# Designing a minibinder for an Acinetobacter Mor transcription activator domain-containing protein

Target sequence: MSQNVSQEIIDLLSKSGIIFTLTVPIPYGTTQINLDKNLVSEYVLDKYLALAKYYGVSKSEYVLWLQQNMSVICCGTTKQGKRCKKTVKDGNHVDIQQWIKMQGLVCELHESELK

Starting binder: GLSIEVERDGNTYTIIIYDENDNQLFFQRRTVENGRDDPPVEVSSDDDGEERTYTITFPDGITQRVTFDRRLRRSQ

A model of the two together, with the target as the first chain:
Amino acid sequence: MSQNVSQEIIDLLSKSGIIFTLTVPIPYGTTQINLDKNLVSEYVLDKYLALAKYYGVSKSEYVLWLQQNMSVICCGTTKQGKRCKKTVKDGNHVDIQQWIKMQGLVCELHESELK
Amino acid sequence: GLSIEVERDGNTYTIIIYDENDNQLFFQRRTVENGRDDPPVEVSSDDDGEERTYTITFPDGITQRVTFDRRLRRSQ
Repeated sequence: MSQNVSQEIIDLLSKSGIIFTLTVPIPYGTTQINLDKNLVSEYVLDKYLALAKYYGVSKSEYVLWLQQNMSVICCGTTKQGKRCKKTVKDGNHVDIQQWIKMQGLVCELHESELK
Repeated sequence: GLSIEVERDGNTYTIIIYDENDNQLFFQRRTVENGRDDPPVEVSSDDDGEERTYTITFPDGITQRVTFDRRLRRSQ
């Protein structure tokens, strides 16, 4: 059964002063965010896409951030040709905005090898 | 421990929380309409031994609550 979420009702609730608040994960805990009325129906249908839009990132980036335990993984390659799994410096359990900014960095081991 | 930074640029407030290793755990930027003459952002914290909760009150009265679990931080 598909869900039908009425934007007209959501708009009326918002106009009446109702605030749509969510508890969302952050490194080592949670925070509360207020969803814009235009994201509320989307959140009901696809919460990760709506949360990604709230943070201004793609859904794939938001999901990957969660999958990597909110940590920035080195972009380097092992000597066997596989993706390095080490965390970059200052990239252990960071918020989504910092995580995006730090994409493309390498760990200290691969940083020394770039010289 | 945790450290919190509050920066103001006109009507825009930036809140950042770091751990002791300078990892950025929380980032929030919010622009408050007509907040030029308002008092600065108020920050309070409470630690009950299991959770540390920051409550951030913006000049327009909107609050932001950020909670960190001590068990998750220690298990790292």

All structures and binding outcomes here are computer predictions, not measurements.

## Trial 1

Problem: How does the starting binder, our first parent, respond to the strand substitutions Phe27Tyr and Ile62Trp?

Solution: The pair is predicted to be neutral, so the parent stays. Tyr27 rests against target Gln97 just as Phe27 does, and Trp62 leans on target Asn34, which Ile62 only grazes. The added bulk brings no evident gain.

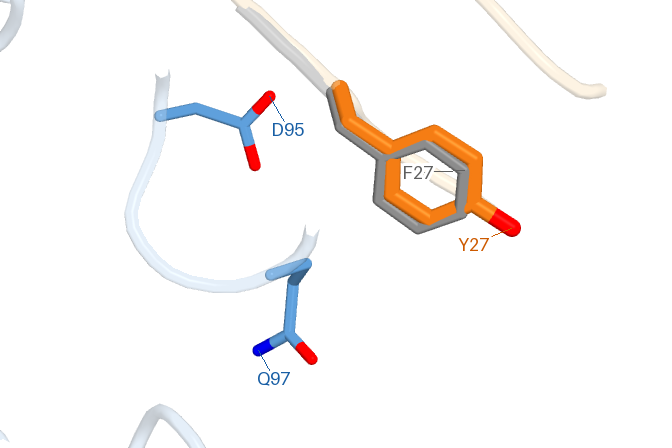
Phe27Tyr beside target Asp95 and Gln97, with the old side chain gray, the new one orange and target residues blue. The close-ups each come from a single predicted structure, whose polar contacts are dashed; the text counts only contacts that most of the models share.

## Trial 2

Problem: What follows from Asn23Glu, in a binder loop, together with Phe27Thr?

Solution: The variant ranks far lower. Asn23 sits against target Asp90 and Asn92 and hydrogen-bonds to the latter's backbone, whereas Glu23 finds no lasting partner, perhaps repelled by Asp90. Thr27 no longer reaches target Gln97. Binder Gln24 also loses its backbone bond to target Asp95, suggesting that the whole region loosens.

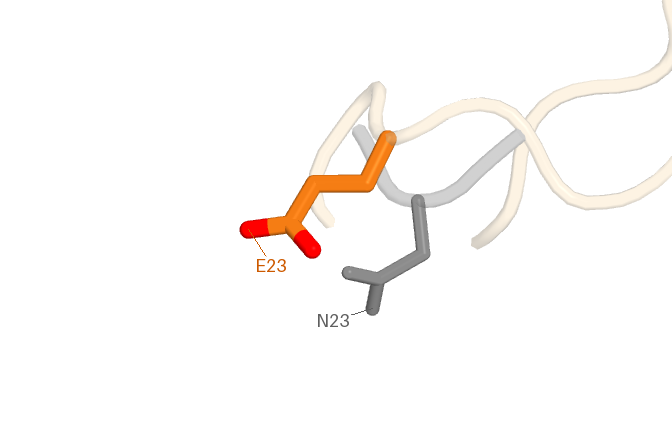
Asn23Glu, with the old binder superimposed on the new pose and no target residue near enough to draw.

## Trial 3

Problem: How do the neighboring loop substitutions Asn23Arg and Gln24Val fare?

Solution: They rank worse. Arg23 keeps the bond to target Asn92 but trades contact with Asp90 for Val94. Val24 preserves backbone pairing with target Asp95, yet its nonpolar side chain cannot replace glutamine's additional hydrogen bond to that residue, a plausible cost.

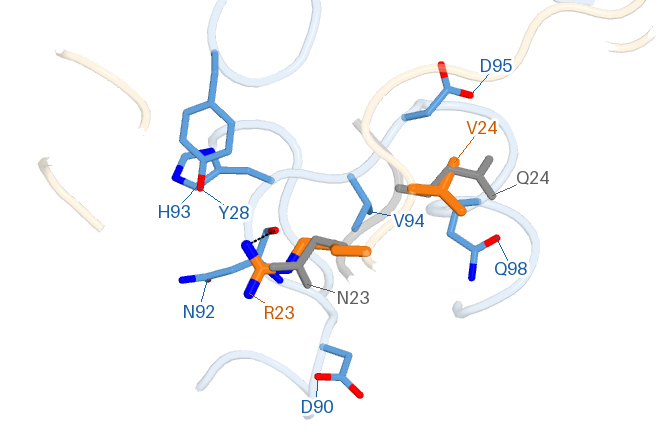
Asn23Arg and Gln24Val with target Tyr28, Asp90, Asn92, His93, Val94, Asp95 and Gln98.

## Trial 4

Problem: What happens when two binder side chains shrink, through Gln24Asp and Phe27Ala?

Solution: The pair is predicted to destabilize the complex greatly. Asp24 retains backbone pairing with target Asp95 but loses the additional hydrogen bond, and puts an acid near an acid. Ala27 contacts target Asp95 instead of Gln97. Either substitution could be responsible.

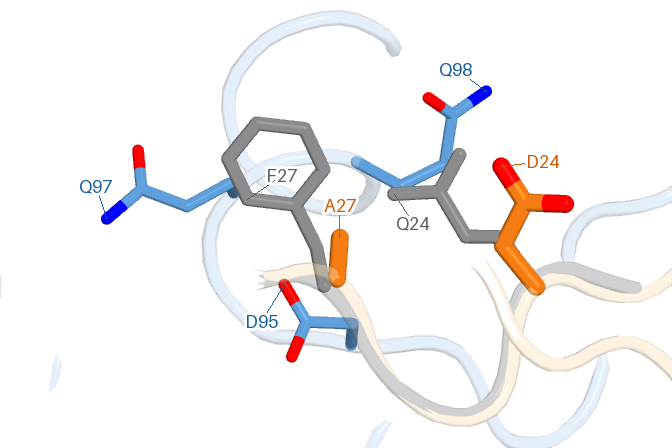
Gln24Asp and Phe27Ala with target Asp95, Gln97 and Gln98.

## Trial 5

Problem: What do Gln24Glu and, on the binder's sixth strand, Asp69Arg do?

Solution: This design ranks lower. Glutamate matches glutamine's shape, but replaces a hydrogen-bond donor with a negative charge close to target Asp95, which probably repels it. Arg69 keeps backbone pairing with target Tyr28 and adds packing there, while binder Arg73 loses its contact with that tyrosine.

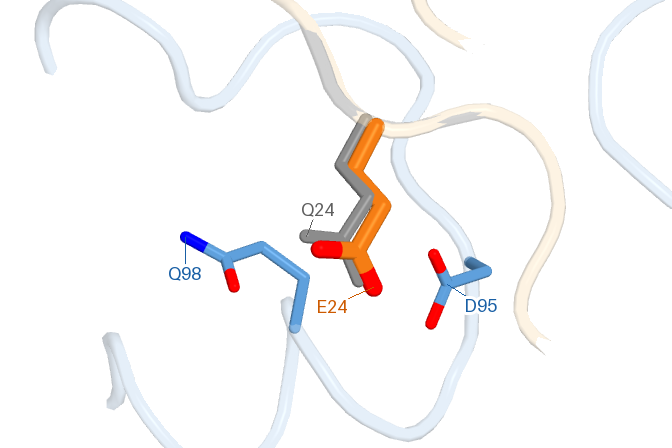
Gln24Glu with target Asp95 and Gln98.

## Trial 6

Problem: Where do Phe27Leu and Ile62Gln leave the binder?

Solution: It ranks about level with the parent, which is retained. Leu27 only brushes target Asp95 and Gln97, and Gln62 gives up the faint contact with target Asn34. An aromatic ring at binder position 27 therefore seems dispensable, at least when a sizable hydrophobic residue replaces it.

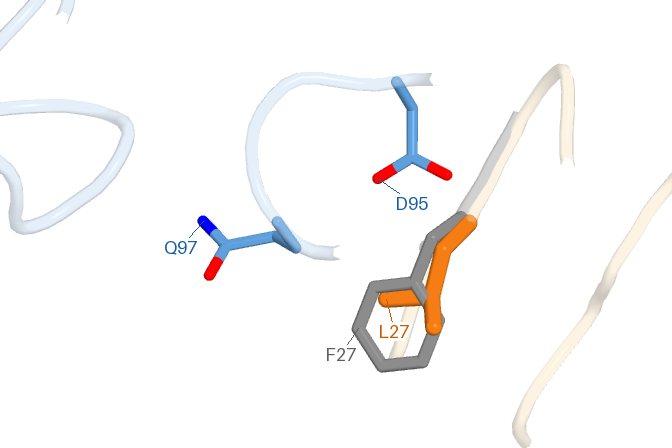
Phe27Leu with target Asp95 and Gln97.

## Trial 7

Problem: What is the effect of introducing two tyrosines, Gln24Tyr and Phe68Tyr?

Solution: The predicted effect is strongly deleterious. In the parent, Gln24 bonds to target Asp95, and Phe68 nestles against target Ile26 and Tyr28. A ring may crowd the first site, or a hydroxyl may suit the second poorly. The variant cannot be placed reliably on the target, so both ideas remain guesses.

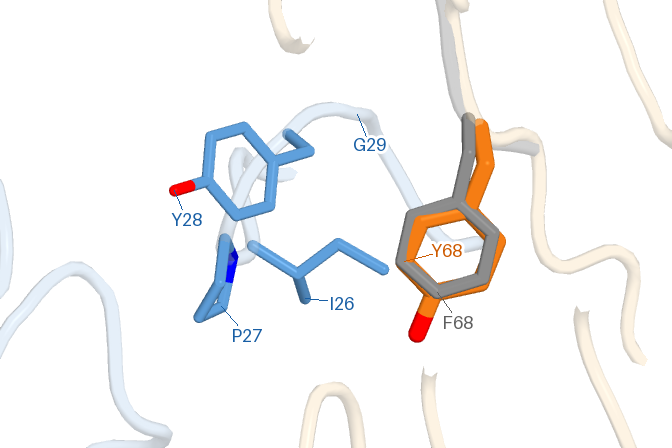
Phe68Tyr with target Ile26, Pro27, Tyr28 and Gly29.

## Trial 8

Problem: How does Asp69Leu combine with Leu72Asn, in the binder's helix?

Solution: The combination ranks worse. Leu69 keeps the backbone bond to target Tyr28, an interaction that needs no particular side chain. Asn72, however, loses the packing that leucine provides against Tyr28. A small polar amide is probably a poorer cover for that ring.

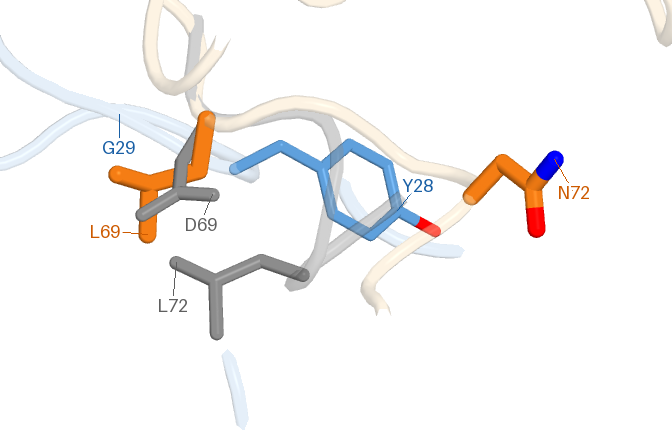
Asp69Leu and Leu72Asn with target Tyr28 and Gly29.

## Trial 9

Problem: What comes of Asn21Phe, in a binder loop, and Gln28Ser, on the third strand?

Solution: The ranking hardly moves, and the parent stands. Phe21 merely skims target Asp90, as Asn21 does, and Ser28 drops a marginal contact with target Tyr54. Binder Gln64 loses its hydrogen bonds to target Thr31 and Gln32, so these may not be essential.

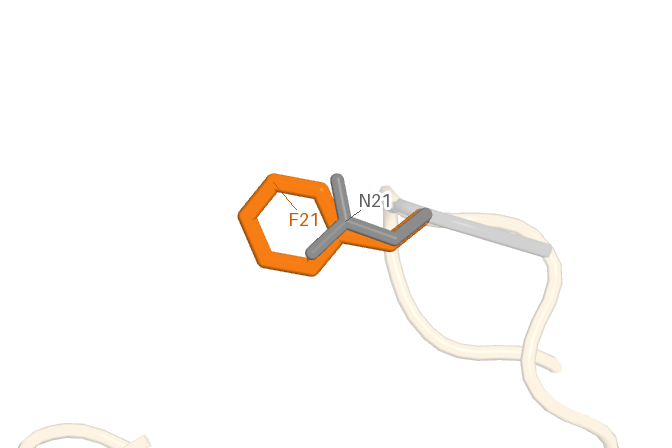
Asn21Phe, with no target residue close enough to show.

## Trial 10

Problem: What if the sixth strand becomes more polar, through Val66Gln and Phe68Thr?

Solution: The design ranks far worse. The parent's Val66 lightly touches target Ile26, Thr30 and Thr31, beside the Phe68 ring that covers target Ile26 and Tyr28. Replacing both plausibly removes a hydrophobic anchor, although the variant's pose is too uncertain to confirm this.

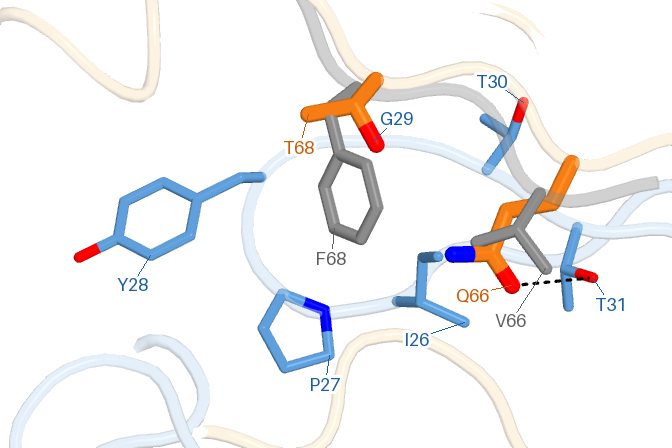
Phe68Thr and Val66Gln with target Ile26, Pro27, Tyr28, Gly29, Thr30 and Thr31.

## Trial 11

Problem: How do the strand substitutions Leu25Phe and Ile62Leu compare with the parent?

Solution: They rank lower. Leu25 fits against target Pro27 and Tyr28, whereas Phe25 lies on target Ile26 and Pro27, and binder Phe68 loses its contact with Ile26. The larger ring may displace its neighbor. Leu62 remains peripheral, just grazing target Ile19 and Asn34.

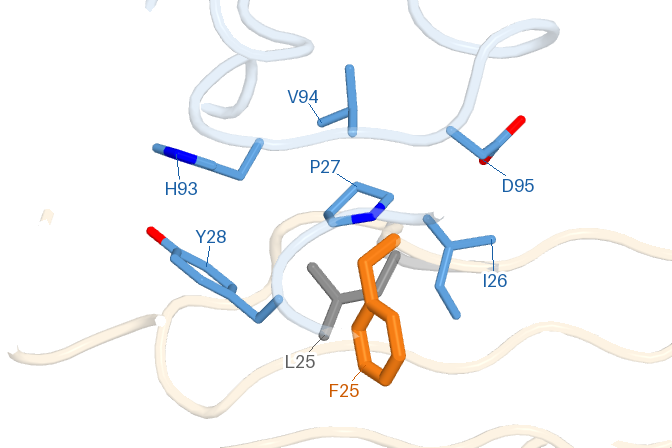
Leu25Phe with target Ile26, Pro27, Tyr28, His93, Val94 and Asp95.

## Trial 12

Problem: What results from Arg65Ser and Val66Phe, adjacent on the sixth strand?

Solution: The prediction is a large destabilization of the complex. Ser65 still bonds through its backbone to target Thr31 and Gln32. Phe66 presses on Thr31, while binder Phe26 loses that contact and binder Arg73 leaves target Tyr28. Crowding by the new ring is one possible explanation.

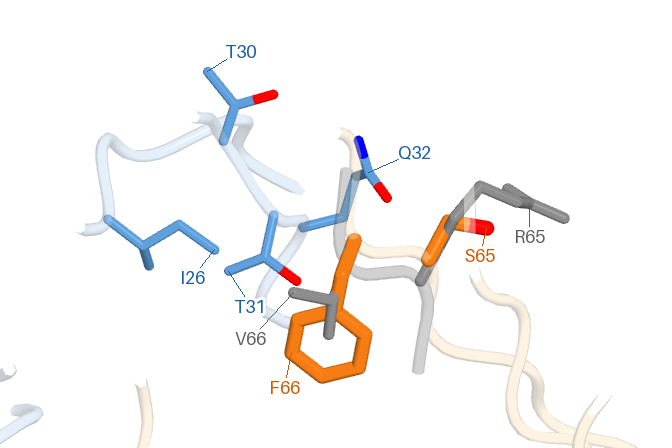
Arg65Ser and Val66Phe with target Ile26, Thr30, Thr31 and Gln32.

## Trial 13

Problem: How does the same strand take Arg65Asp and Thr67Ile?

Solution: The variant ranks higher and becomes the parent, carrying both substitutions forward. The contacts do not explain why: Asp65 keeps the backbone bond to target Thr31 but loses pairing with Gln32, and Ile67 pairs with target Thr30 as before. Isoleucine favors strands and may steady this one, but neither substitution is tested alone.

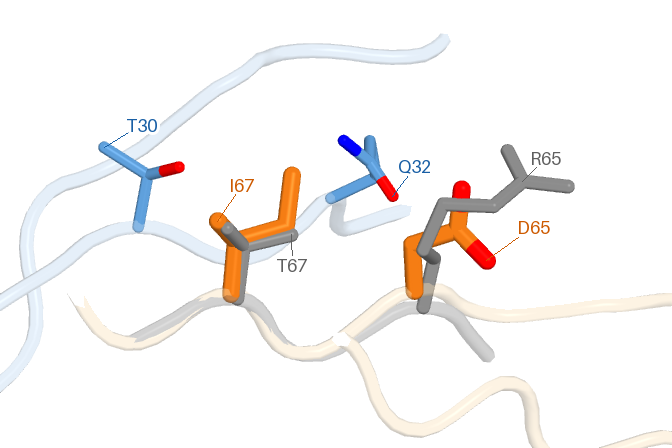
Arg65Asp and Thr67Ile with target Thr30 and Gln32.

## Trial 14

Problem: What do Phe26Leu, on the third strand, and the terminal substitution Gln76Asp do to this parent?

Solution: They are predicted to be deleterious. The parent's Phe26 lies against target Ile26 and Thr31, which the smaller Leu26 scarcely reaches. Asp76 abandons target Tyr28, as does binder Arg73. Binder residues 69 and 71 pick up contact with that tyrosine, apparently without making up the loss.

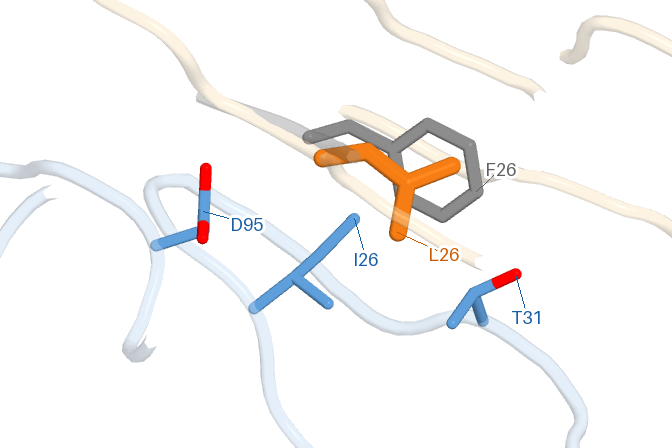
Phe26Leu with target Ile26, Thr31 and Asp95.

## Trial 15

Problem: What is the outcome of Gln64Tyr and Asp65Thr on the sixth strand?

Solution: The pair ranks worse. Thr65 restores backbone pairing with target Gln32 and adds further contact there. Tyr64, though, forfeits glutamine's hydrogen bonds to target Thr31 and Gln32, and binder Asn23 detaches from target Asp90 and Asn92. Since Trial 9 tolerates losing the Gln64 bonds, the tyrosine's bulk or the detached loop may matter more.

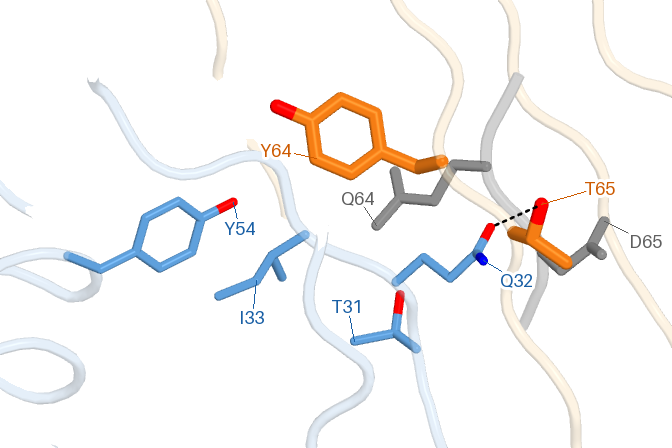
Asp65Thr and Gln64Tyr with target Thr31, Gln32, Ile33 and Tyr54.

## Trial 16

Problem: What happens when Leu25Ala and Phe26Val shorten neighboring side chains on the third strand?

Solution: The variant ranks much lower. In the parent, these two residues cover target Ile26, Pro27, Tyr28 and Thr31. Alanine and valine are probably too small to fill that space, though no dependable pose emerges to check this.

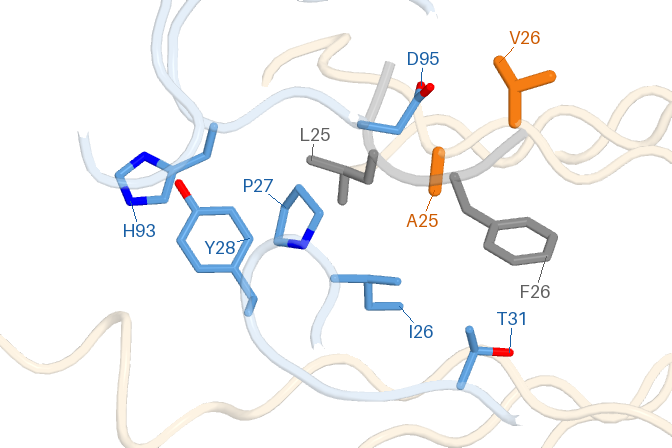
Leu25Ala and Phe26Val, overlaid on the earlier design's pose, with target Ile26, Pro27, Tyr28, Thr31, His93 and Asp95.

## Trial 17

Problem: How does the binder respond to two new charges, Asn23Lys and Leu25Asp?

Solution: A strong destabilization of the complex is predicted. Lys23 bonds to the backbone of target Asn92 and His93 but leaves Asp90. Asp25 keeps contact with target Tyr28 and loses Pro27, while binder Gln24 loses backbone pairing with target Asp95. Placing a carboxylate where leucine meets a hydrophobic surface is likely costly.

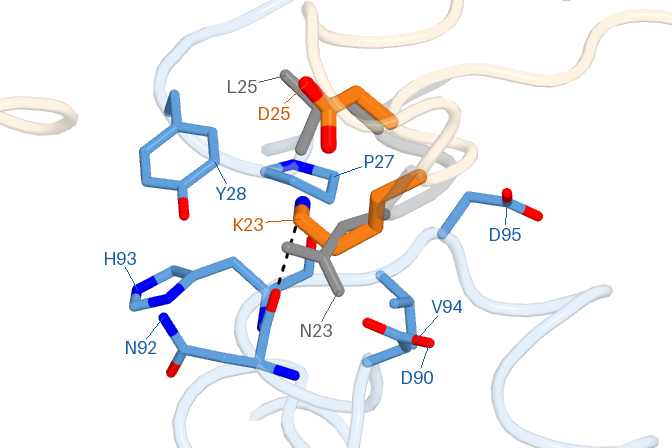
Asn23Lys and Leu25Asp with target Pro27, Tyr28, Asp90, Asn92, His93, Val94 and Asp95.

## Trial 18

Problem: What follows from Ile16Thr, on the second strand, and Arg73Leu, in the helix?

Solution: The pair is predicted to be beneficial, and both substitutions enter the new parent. Leu73 rests on target Tyr28 as arginine does, and may offer the ring a better nonpolar partner. Position 16 makes no stable target contact before or after, but an indirect effect cannot be excluded. Binder Phe26 loses contact with target Ile26, a loss this design tolerates.

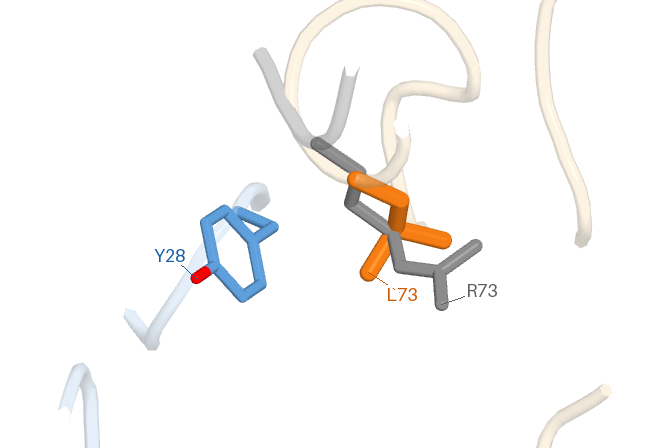
Arg73Leu with target Tyr28.

## Trial 19

Problem: How do the strand substitutions Phe26Ile and Ile67Phe fare?

Solution: They rank far worse. Binder residue 26 now touches target Ile26 instead of Thr31, while Phe67 retains backbone pairing with target Thr30. Binder Asn23 loses its bonds to target Gly91 and Asn92. The altered packing may shift the binder, though the two effects cannot be separated.

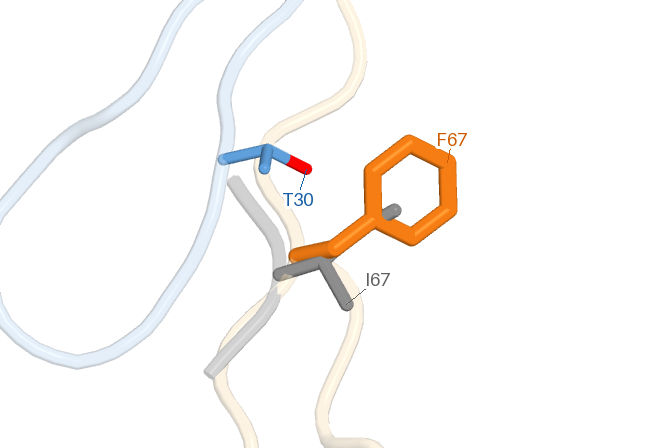
Ile67Phe with target Thr30.

## What the predictions favor

The best design comes from Trial 18 and carries Ile16Thr, Arg65Asp, Thr67Ile and Arg73Leu. It ranks better than the starting binder, and its interface is predicted with confidence.

Final binder: GLSIEVERDGNTYTITIYDENDNQLFFQRRTVENGRDDPPVEVSSDDDGEERTYTITFPDGITQDVIFDRRLLRSQ

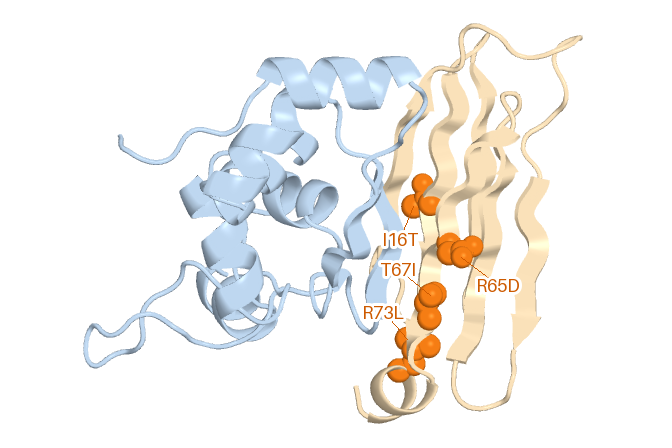
The final complex, with the target pale blue, the binder pale orange and side chains that differ from the start as orange spheres.

Because substitutions come in pairs, preferences at single positions are inferences. The predictions favor a largely hydrophobic cradle around target Ile26, Pro27 and Tyr28, built from binder Leu25, Phe68, Leu72 and Leu73, with Gln76 alongside and Phe26 against target Thr31. Next to it, the backbones of binder residues 65, 67 and 69 bond to target Thr31, Thr30 and Tyr28. Aspartate at 65 with isoleucine at 67 is the best combination tried, and the compact Val66 is worth keeping.

At the target's loop from Asp90 to Asp95, the predictions favor neutral amides, binder Asn23 and Gln24. Binder position 27, facing target Gln97, appears to accept phenylalanine, tyrosine or leucine, while positions 21, 28 and 62 seem more permissive.

The changes to avoid are charges at binder positions 23 to 25, small residues at 25 to 27, polar replacements at 68 or 72, and new aromatic bulk at 24, 25, 64, 66 or 67.